Interviewer: The target is a DUF4142 domain-containing protein from Acetobacteraceae: MRKSFPLVAALSAILSLPALAQSGPDQPASAQPGTGRQEQSTQMSGTAGHRGSEVLSAPKFVELAASHAIFQTEAAKLALERSRDDAQRNFAQAVLAAHAQDMEKLRKNAPQGAKVPQEMSEQHRTWITQLRDAQGGNFQALYTQQQSQAPLIAVDLFRNYAQVGDNEELKRWAAAHLPVLQAHLSKARALKG

The starting minibinder is: MDPEDLRYAAAMGRLMDEAMRVYEELSERADRIVARVSDPDLRRRLARAREAFRGFLYRGPSGSDDPEEELRRLIAAFEAAIAEIEAALR

In silico complex, binder last:
Amino acid sequence: MRKSFPLVAALSAILSLPALAQSGPDQPASAQPGTGRQEQSTQMSGTAGHRGSEVLSAPKFVELAASHAIFQTEAAKLALERSRDDAQRNFAQAVLAAHAQDMEKLRKNAPQGAKVPQEMSEQHRTWITQLRDAQGGNFQALYTQQQSQAPLIAVDLFRNYAQVGDNEELKRWAAAHLPVLQAHLSKARALKG
Amino acid sequence: MDPEDLRYAAAMGRLMDEAMRVYEELSERADRIVARVSDPDLRRRLARAREAFRGFLYRGPSGSDDPEEELRRLIAAFEAAIAEIEAALR
Repeated sequence: MRKSFPLVAALSAILSLPALAQSGPDQPASAQPGTGRQEQSTQMSGTAGHRGSEVLSAPKFVELAASHAIFQTEAAKLALERSRDDAQRNFAQAVLAAHAQDMEKLRKNAPQGAKVPQEMSEQHRTWITQLRDAQGGNFQALYTQQQSQAPLIAVDLFRNYAQVGDNEELKRWAAAHLPVLQAHLSKARALKG
Repeated sequence: MDPEDLRYAAAMGRLMDEAMRVYEELSERADRIVARVSDPDLRRRLARAREAFRGFLYRGPSGSDDPEEELRRLIAAFEAAIAEIEAALR
């Protein structure tokens, strides 16, 4: 692979310039789940009947939720090792504490037969690789950018499963965990470079 | 760092900020309507558009040869899926 214009490297260099990448904290209204109803679906698998609709399956939710928890844990560990920004370190510690039991809770609440992955998705592994490879002060900017994106997607995922998931126990856990993720999104948006 | 690299990275940062705002906005619209539609094809189309958009957010611009065009296509598909459901609900 020719890496003469590695997009990752260019992004890393710009992310050390806190100019335009820091727009997160000015949209708390859009970050707040104002509707209380959320629908997101992948195709339903293996389910009979009229449920060809957008019911988000428990195995899919567990896969995505586990990937998020592992990613946030690994990213936060990297931030505690490498960031010299007190606000980022405090945020990273809060993320670690909030996700400390997520894998166990996923296993406890997942339906029998649903596997809880022990590894991140390929998408999240790319983000960890970007953080690990960031040079100089670029780490702090990249971590801030990723944390403006990951919690928003997680809030969307958990809200959608709580509304249209196919497993009642897991739906209750998703709804109960949602405020934690919303707090992370709010704090992540307050991180300004 | 090359000034052109700095301009490109700033443009990609702005693109991702826009993508996040649009994703959140479209997701809220989708959330308000999807439970009210029974047509499985409309629901599948919405789900596929939403999931494709989410995938773009995780990959970022480096996962695309033309991320601005890809984002435009993702927005159009998500909006179209929403609009079809809204029309069916009238």

Designer: All structures and binding effects here are computed predictions, not laboratory measurements.

Interviewer: Is the M20R/S62A variant a stronger or weaker binder than the start?

Designer: Weaker, by prediction, with no reliable pose. The binder's Met20, on helix 1, rests against target Gln149, while loop residue Ser62 has no lasting contact. A charge may suit methionine's spot poorly, but the two effects can't be separated. The start remains our template, the best design so far.

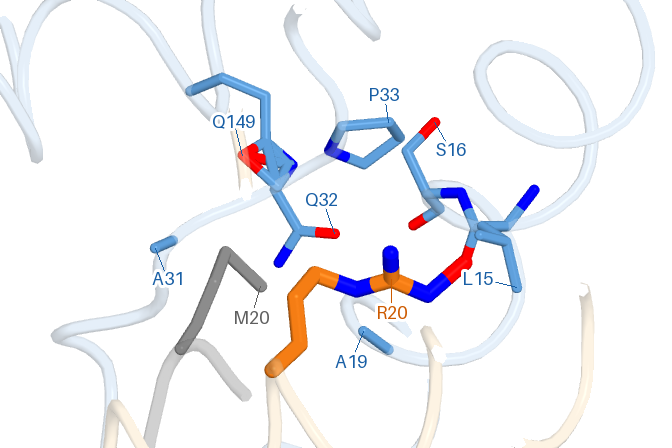
M20R near target Gln149, with the old side chain gray, the new one orange and target residues blue. The close-ups each come from a single predicted structure, whose polar contacts are dashed; the description keeps to bonds found in a majority of the models.

Interviewer: Does R44E/S62T weaken or strengthen the grip?

Designer: It greatly strengthens the predicted grip and becomes the template. On helix 2, Arg44 only grazes target Gly52. In the shifted pose, Glu44 and the binder's Ala47 both meet target Val55, while Thr62 stays off the interface. A closer fit against this target loop may explain the gain.

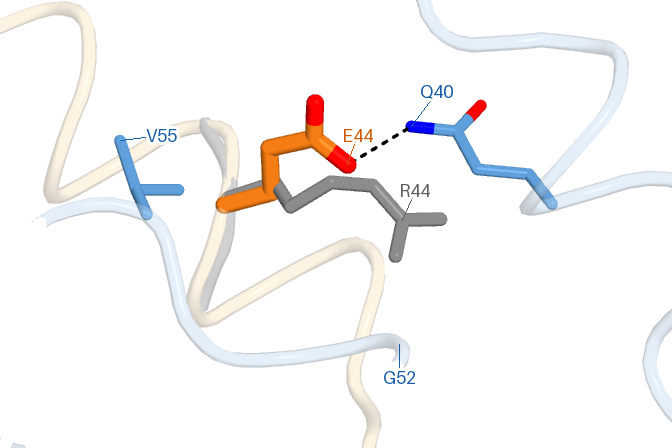
R44E beside target Gly52 and Val55, with the old binder laid onto the new pose.

Interviewer: Does D41N/R43I/E44Q/A52Q make a better binder?

Designer: No, a far worse one in the model. Of these helix 2 residues, Ile43 keeps arginine's contact with target Val164 but loses Ser53, and Gln44 leaves Val55 for Gly52 and Ser53. Positions 41 and 52 make no stable contact. The rearranged fit at the loop is a plausible cause.

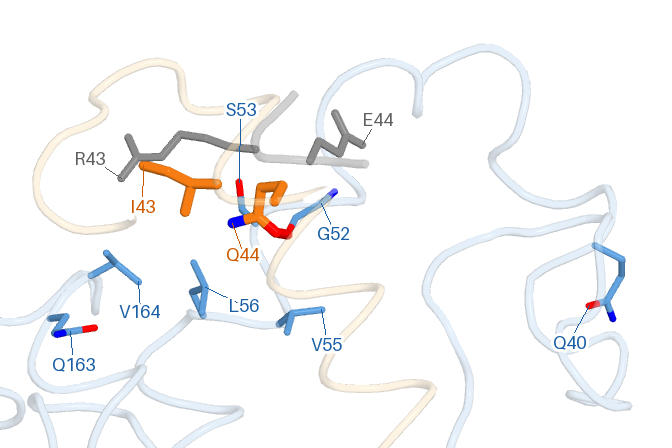
E44Q and R43I near target Gly52, Ser53, Val55 and Val164.

Interviewer: Is Y23H/A52R an upgrade or a downgrade?

Designer: A large predicted downgrade. Tyr23, on helix 1, hydrogen-bonds to target Asp156 and lies against Leu152. The smaller histidine keeps the bond but loses the leucine, as does the binder's Glu24. Arg52 finds no partner, so I suspect the lost nonpolar contact.

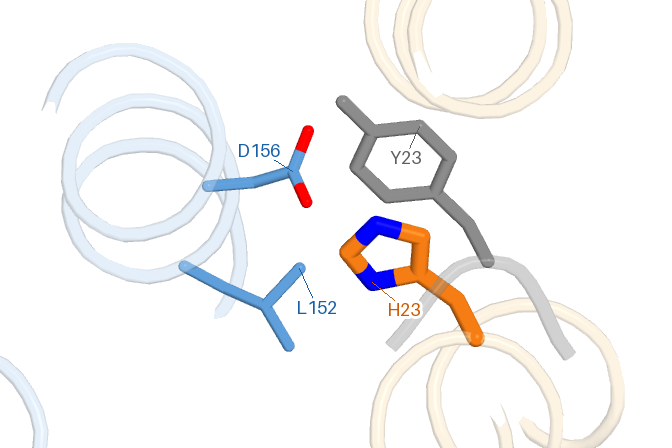
Y23H beside target Leu152 and Asp156.

Interviewer: Does Y8I/A47L turn it into a better or worse binder?

Designer: A much worse one, as modelled. Position 8 stays off the target. Leu47 adds target Val164 to alanine's Val55 contact, but the pose moves and the binder's Tyr58 loses target Trp127. Extra bulk may lever helix 2 out of place.

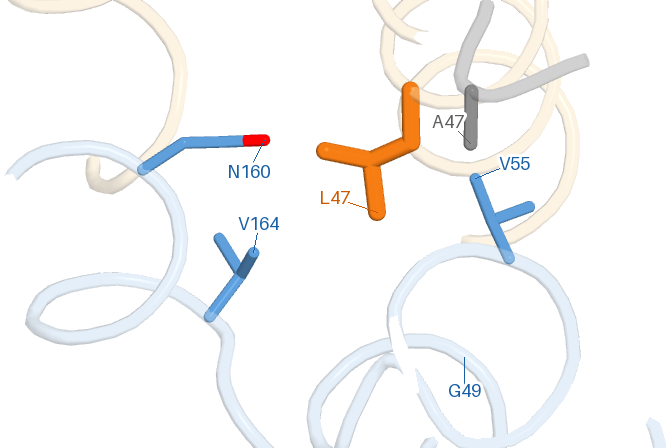
A47L near target Val55 and Val164.

Interviewer: What does A10L/E28D/V34I/Y58F do to binding?

Designer: It sharply weakens predicted binding, and the pose is different. Leu10 gains target Gln145, Asp28 loses a glancing contact with Arg159, and Ile34 gives up valine's hold on Gln163 and Val164. Phe58 keeps target Ile153 but trades Gln123, His124 and Trp127 for Leu64 and Leu157. No one substitution can be blamed.

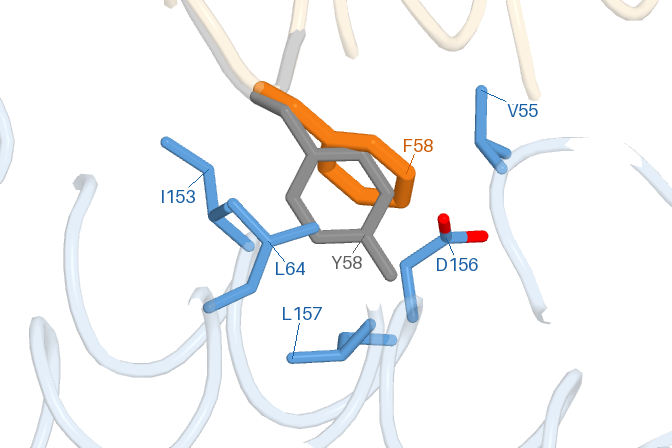
Y58F near target Leu64, Ile153 and Leu157, with the old binder laid onto the new pose.

Interviewer: Is M12Q/R54K stronger or weaker than the template?

Designer: About on par, by prediction, so the template stays. Gln12 drops methionine's contact with target Ile14. On helix 2, Arg54 leans on target Ile153 and forms a salt bridge with Asp156, whereas lysine hardly reaches either. A new backbone hydrogen bond from the binder's Leu57 to target Gln149 may compensate.

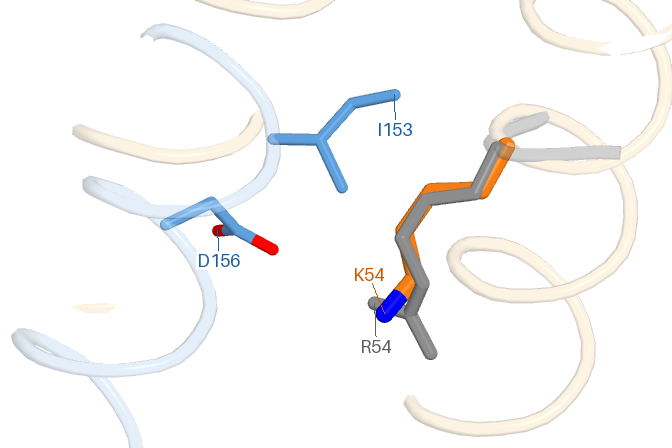
R54K beside target Ile153 and Asp156, with the old binder laid onto the new pose.

Interviewer: Does E51D/G63L tighten or loosen the grip?

Designer: The computed grip is essentially unchanged, and neither is kept. Asp51 sits closer to target Val55, and Leu63, in a loop, reaches target Glu122. Meanwhile the binder's Met20 and Tyr23 lose target Leu152, so gains and losses may cancel.

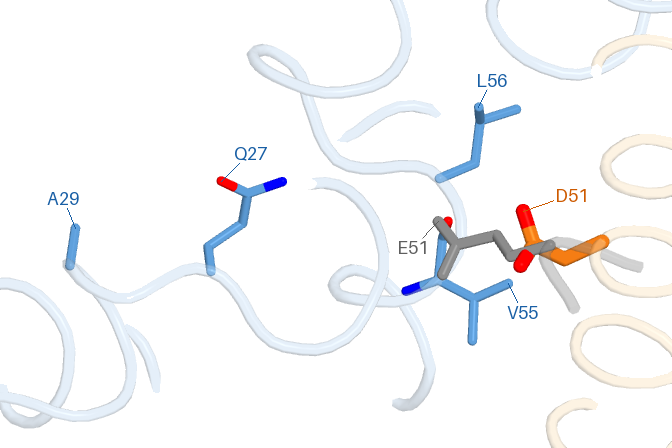
E51D near target Val55 and Leu56.

Interviewer: Does E51F/Y58L improve the binder?

Designer: Yes, in the prediction, and it becomes the template. Glu51 merely brushes target Val55, while phenylalanine lies against Val55 and Lys60, whose long carbon chain can suit a ring. Leu58 keeps tyrosine's neighbours, target Gln123, His124, Trp127 and Ile153, so that patch apparently needs no aromatic group. The binder's Glu44 also gains a hydrogen bond to target Ser53.

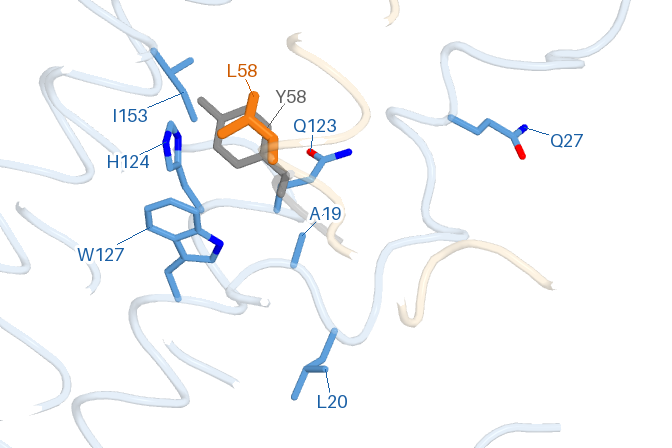
Y58L among target Gln123, His124, Trp127 and Ile153.

Interviewer: Is D5E/S27T a step up or down?

Designer: A predicted step up, and both carry forward. On helix 1, position 5 loses its faint contact with target Lys3 and Ser4. Ser27 hydrogen-bonds to target Asp156, whereas threonine, with its extra methyl, nestles against it. These small changes don't clearly explain the gain.

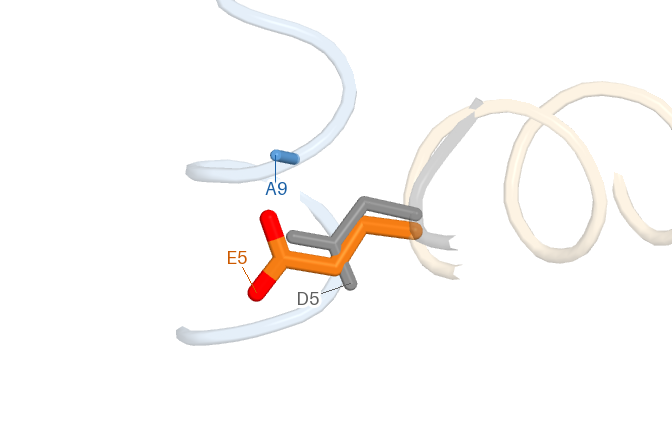
D5E near target Ala9, with the old binder laid onto the new pose.

Interviewer: Does E44I/R48V/R50M/F51Y leave a better or worse binder?

Designer: A far worse one by prediction, with no dependable pose. Along helix 2, it removes Glu44's hydrogen bond to target Ser53 and Arg50's salt bridge to Asp156, and alters both residues near Val55. Losing those polar links could be responsible.

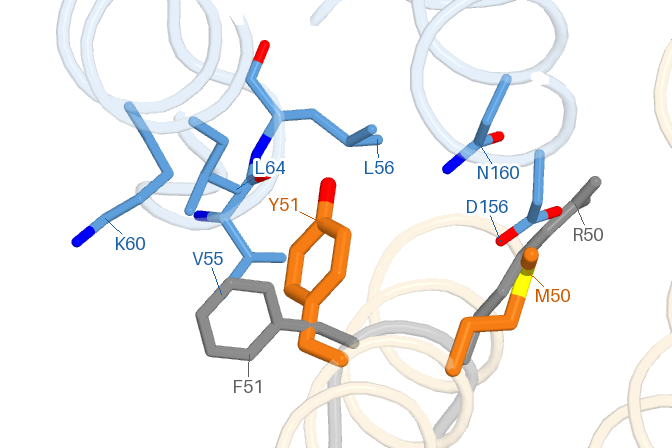
F51Y and R50M near target Val55, Lys60, Asp156 and Asn160, with the variant laid onto the template's pose.

Interviewer: What does M1Q/R50M do?

Designer: It greatly weakens modelled binding, again leaving the pose uncertain. Met1 has no regular contact, so suspicion falls on losing Arg50, which touches target Asn160 and pairs with Asp156. Methionine offers length but no positive charge.

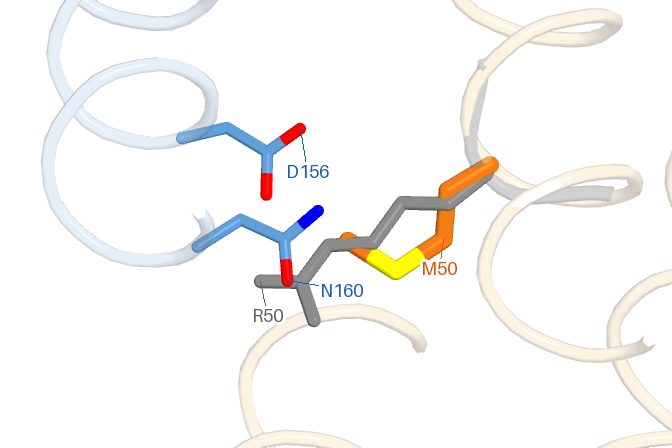
R50M near target Asp156 and Asn160, with the variant laid onto the template's pose.

Interviewer: Is P40A/L57Y stronger or weaker?

Designer: Much weaker, as computed. Position 40 stays clear of the target. Leu57, on helix 2, touches target Ile153, and tyrosine adds Gln123 and Trp127, but in a different pose. The ring may be too bulky, or removing proline may alter the start of the helix.

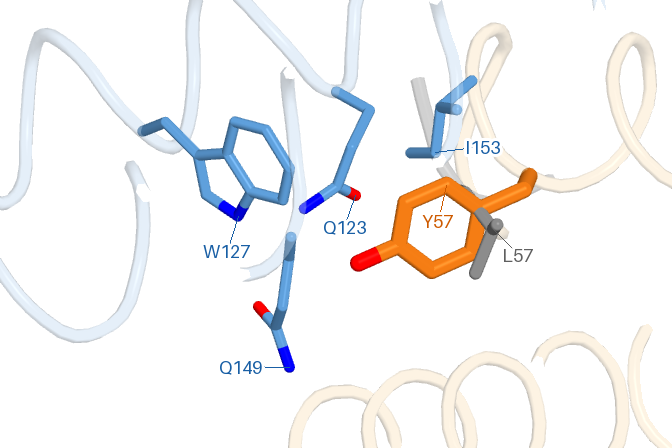
L57Y near target Gln123, Trp127 and Ile153.

Interviewer: How does G13A/M16N/L57M/I75T affect the grip?

Designer: It strengthens the predicted grip, giving a new template. Asn16 hydrogen-bonds to target Gln149, where methionine had no steady partner. Flexible Met57 keeps target Ile153 and adds both packing and a backbone hydrogen bond with Gln149. Ala13 just skims the target, and Thr75, on helix 3, stays away. Engaging Gln149 from both helices probably helps, though the credit is shared.

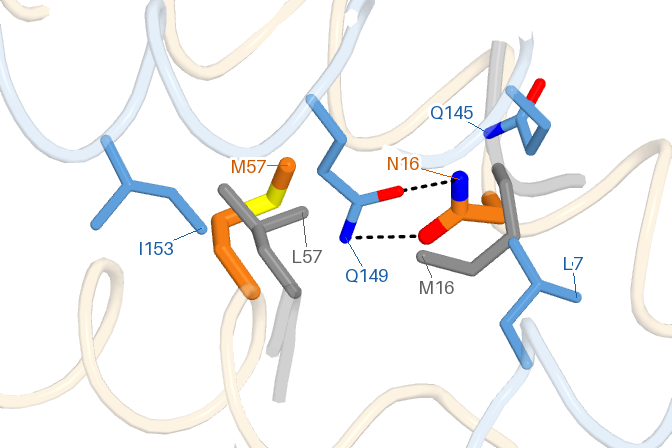
L57M and M16N around target Gln149 and Ile153.

Interviewer: Does R48E/R54K/R59Y/T62I make a better binder?

Designer: No, the prediction is far worse, with no trustworthy pose. In the template, Arg54 touches target Ile153 and Leu157 and pairs with Asp156, Arg48 and Arg59 only graze the target, and Thr62 has no stable contact. R54K was tolerated earlier in other company, so the contacts don't identify a cause.

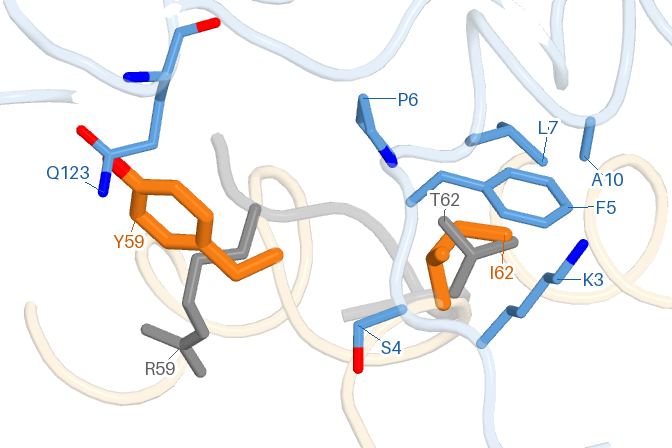
R59Y and T62I near target Leu7 and Gln123, with the variant laid onto the template's pose.

Interviewer: Is E4N/D31Q an upgrade or a downgrade?

Designer: A sideways move in the model, so neither is kept. Position 4 stays off the interface. Gln31, on helix 1, still touches target Arg159 and bonds to Gln163 through the backbone, but loses aspartate's salt bridge. The binder's Glu28 pairs with Arg159 instead, perhaps compensating, while its Arg54 loses the bridge to target Asp156.

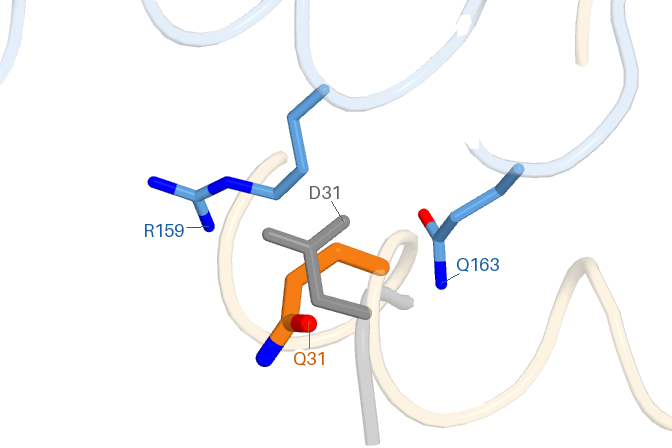
D31Q beside target Arg159 and Gln163.

Interviewer: Which design is best overall?

Designer: The one carrying D5E/G13A/M16N/S27T/R44E/E51F/L57M/Y58L/S62T/I75T, predicted with a confident interface to bind far better than the start: MDPEELRYAAAMARLNDEAMRVYEELTERADRIVARVSDPDLRERLARARFAFRGFMLRGPTGSDDPEEELRRLTAAFEAAIAEIEAALR

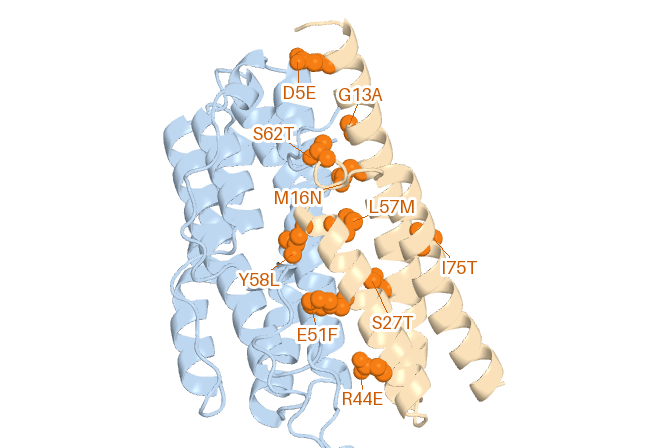
The final complex, with the target pale blue, the binder pale orange and the changed side chains as orange spheres.

Interviewer: What does this target want from a binder?

Designer: The predictions favor two helices gripping the target helix that carries Gln149, Leu152, Ile153 and Asp156. Around Asp156, they favor a positive charge at binder position 50 and a tyrosine at 23, which also covers Leu152. The binder's Arg54 and Asp31 form salt bridges that seem more dispensable.

Target Gln149 suits a hydrogen-bonding Asn16 with methionines at 20 and 57, and the Trp127 patch accepts leucine at 58. Along the target's Ser53 to Leu56 loop, the predictions favor glutamate at 44, a small residue at 47 and phenylalanine at 51.

They argue against removing Arg50's charge, shrinking Tyr23, or placing arginine at 20, leucine at 47 or tyrosine at 57. Each of these preferences is an inference, because the substitutions always came in groups.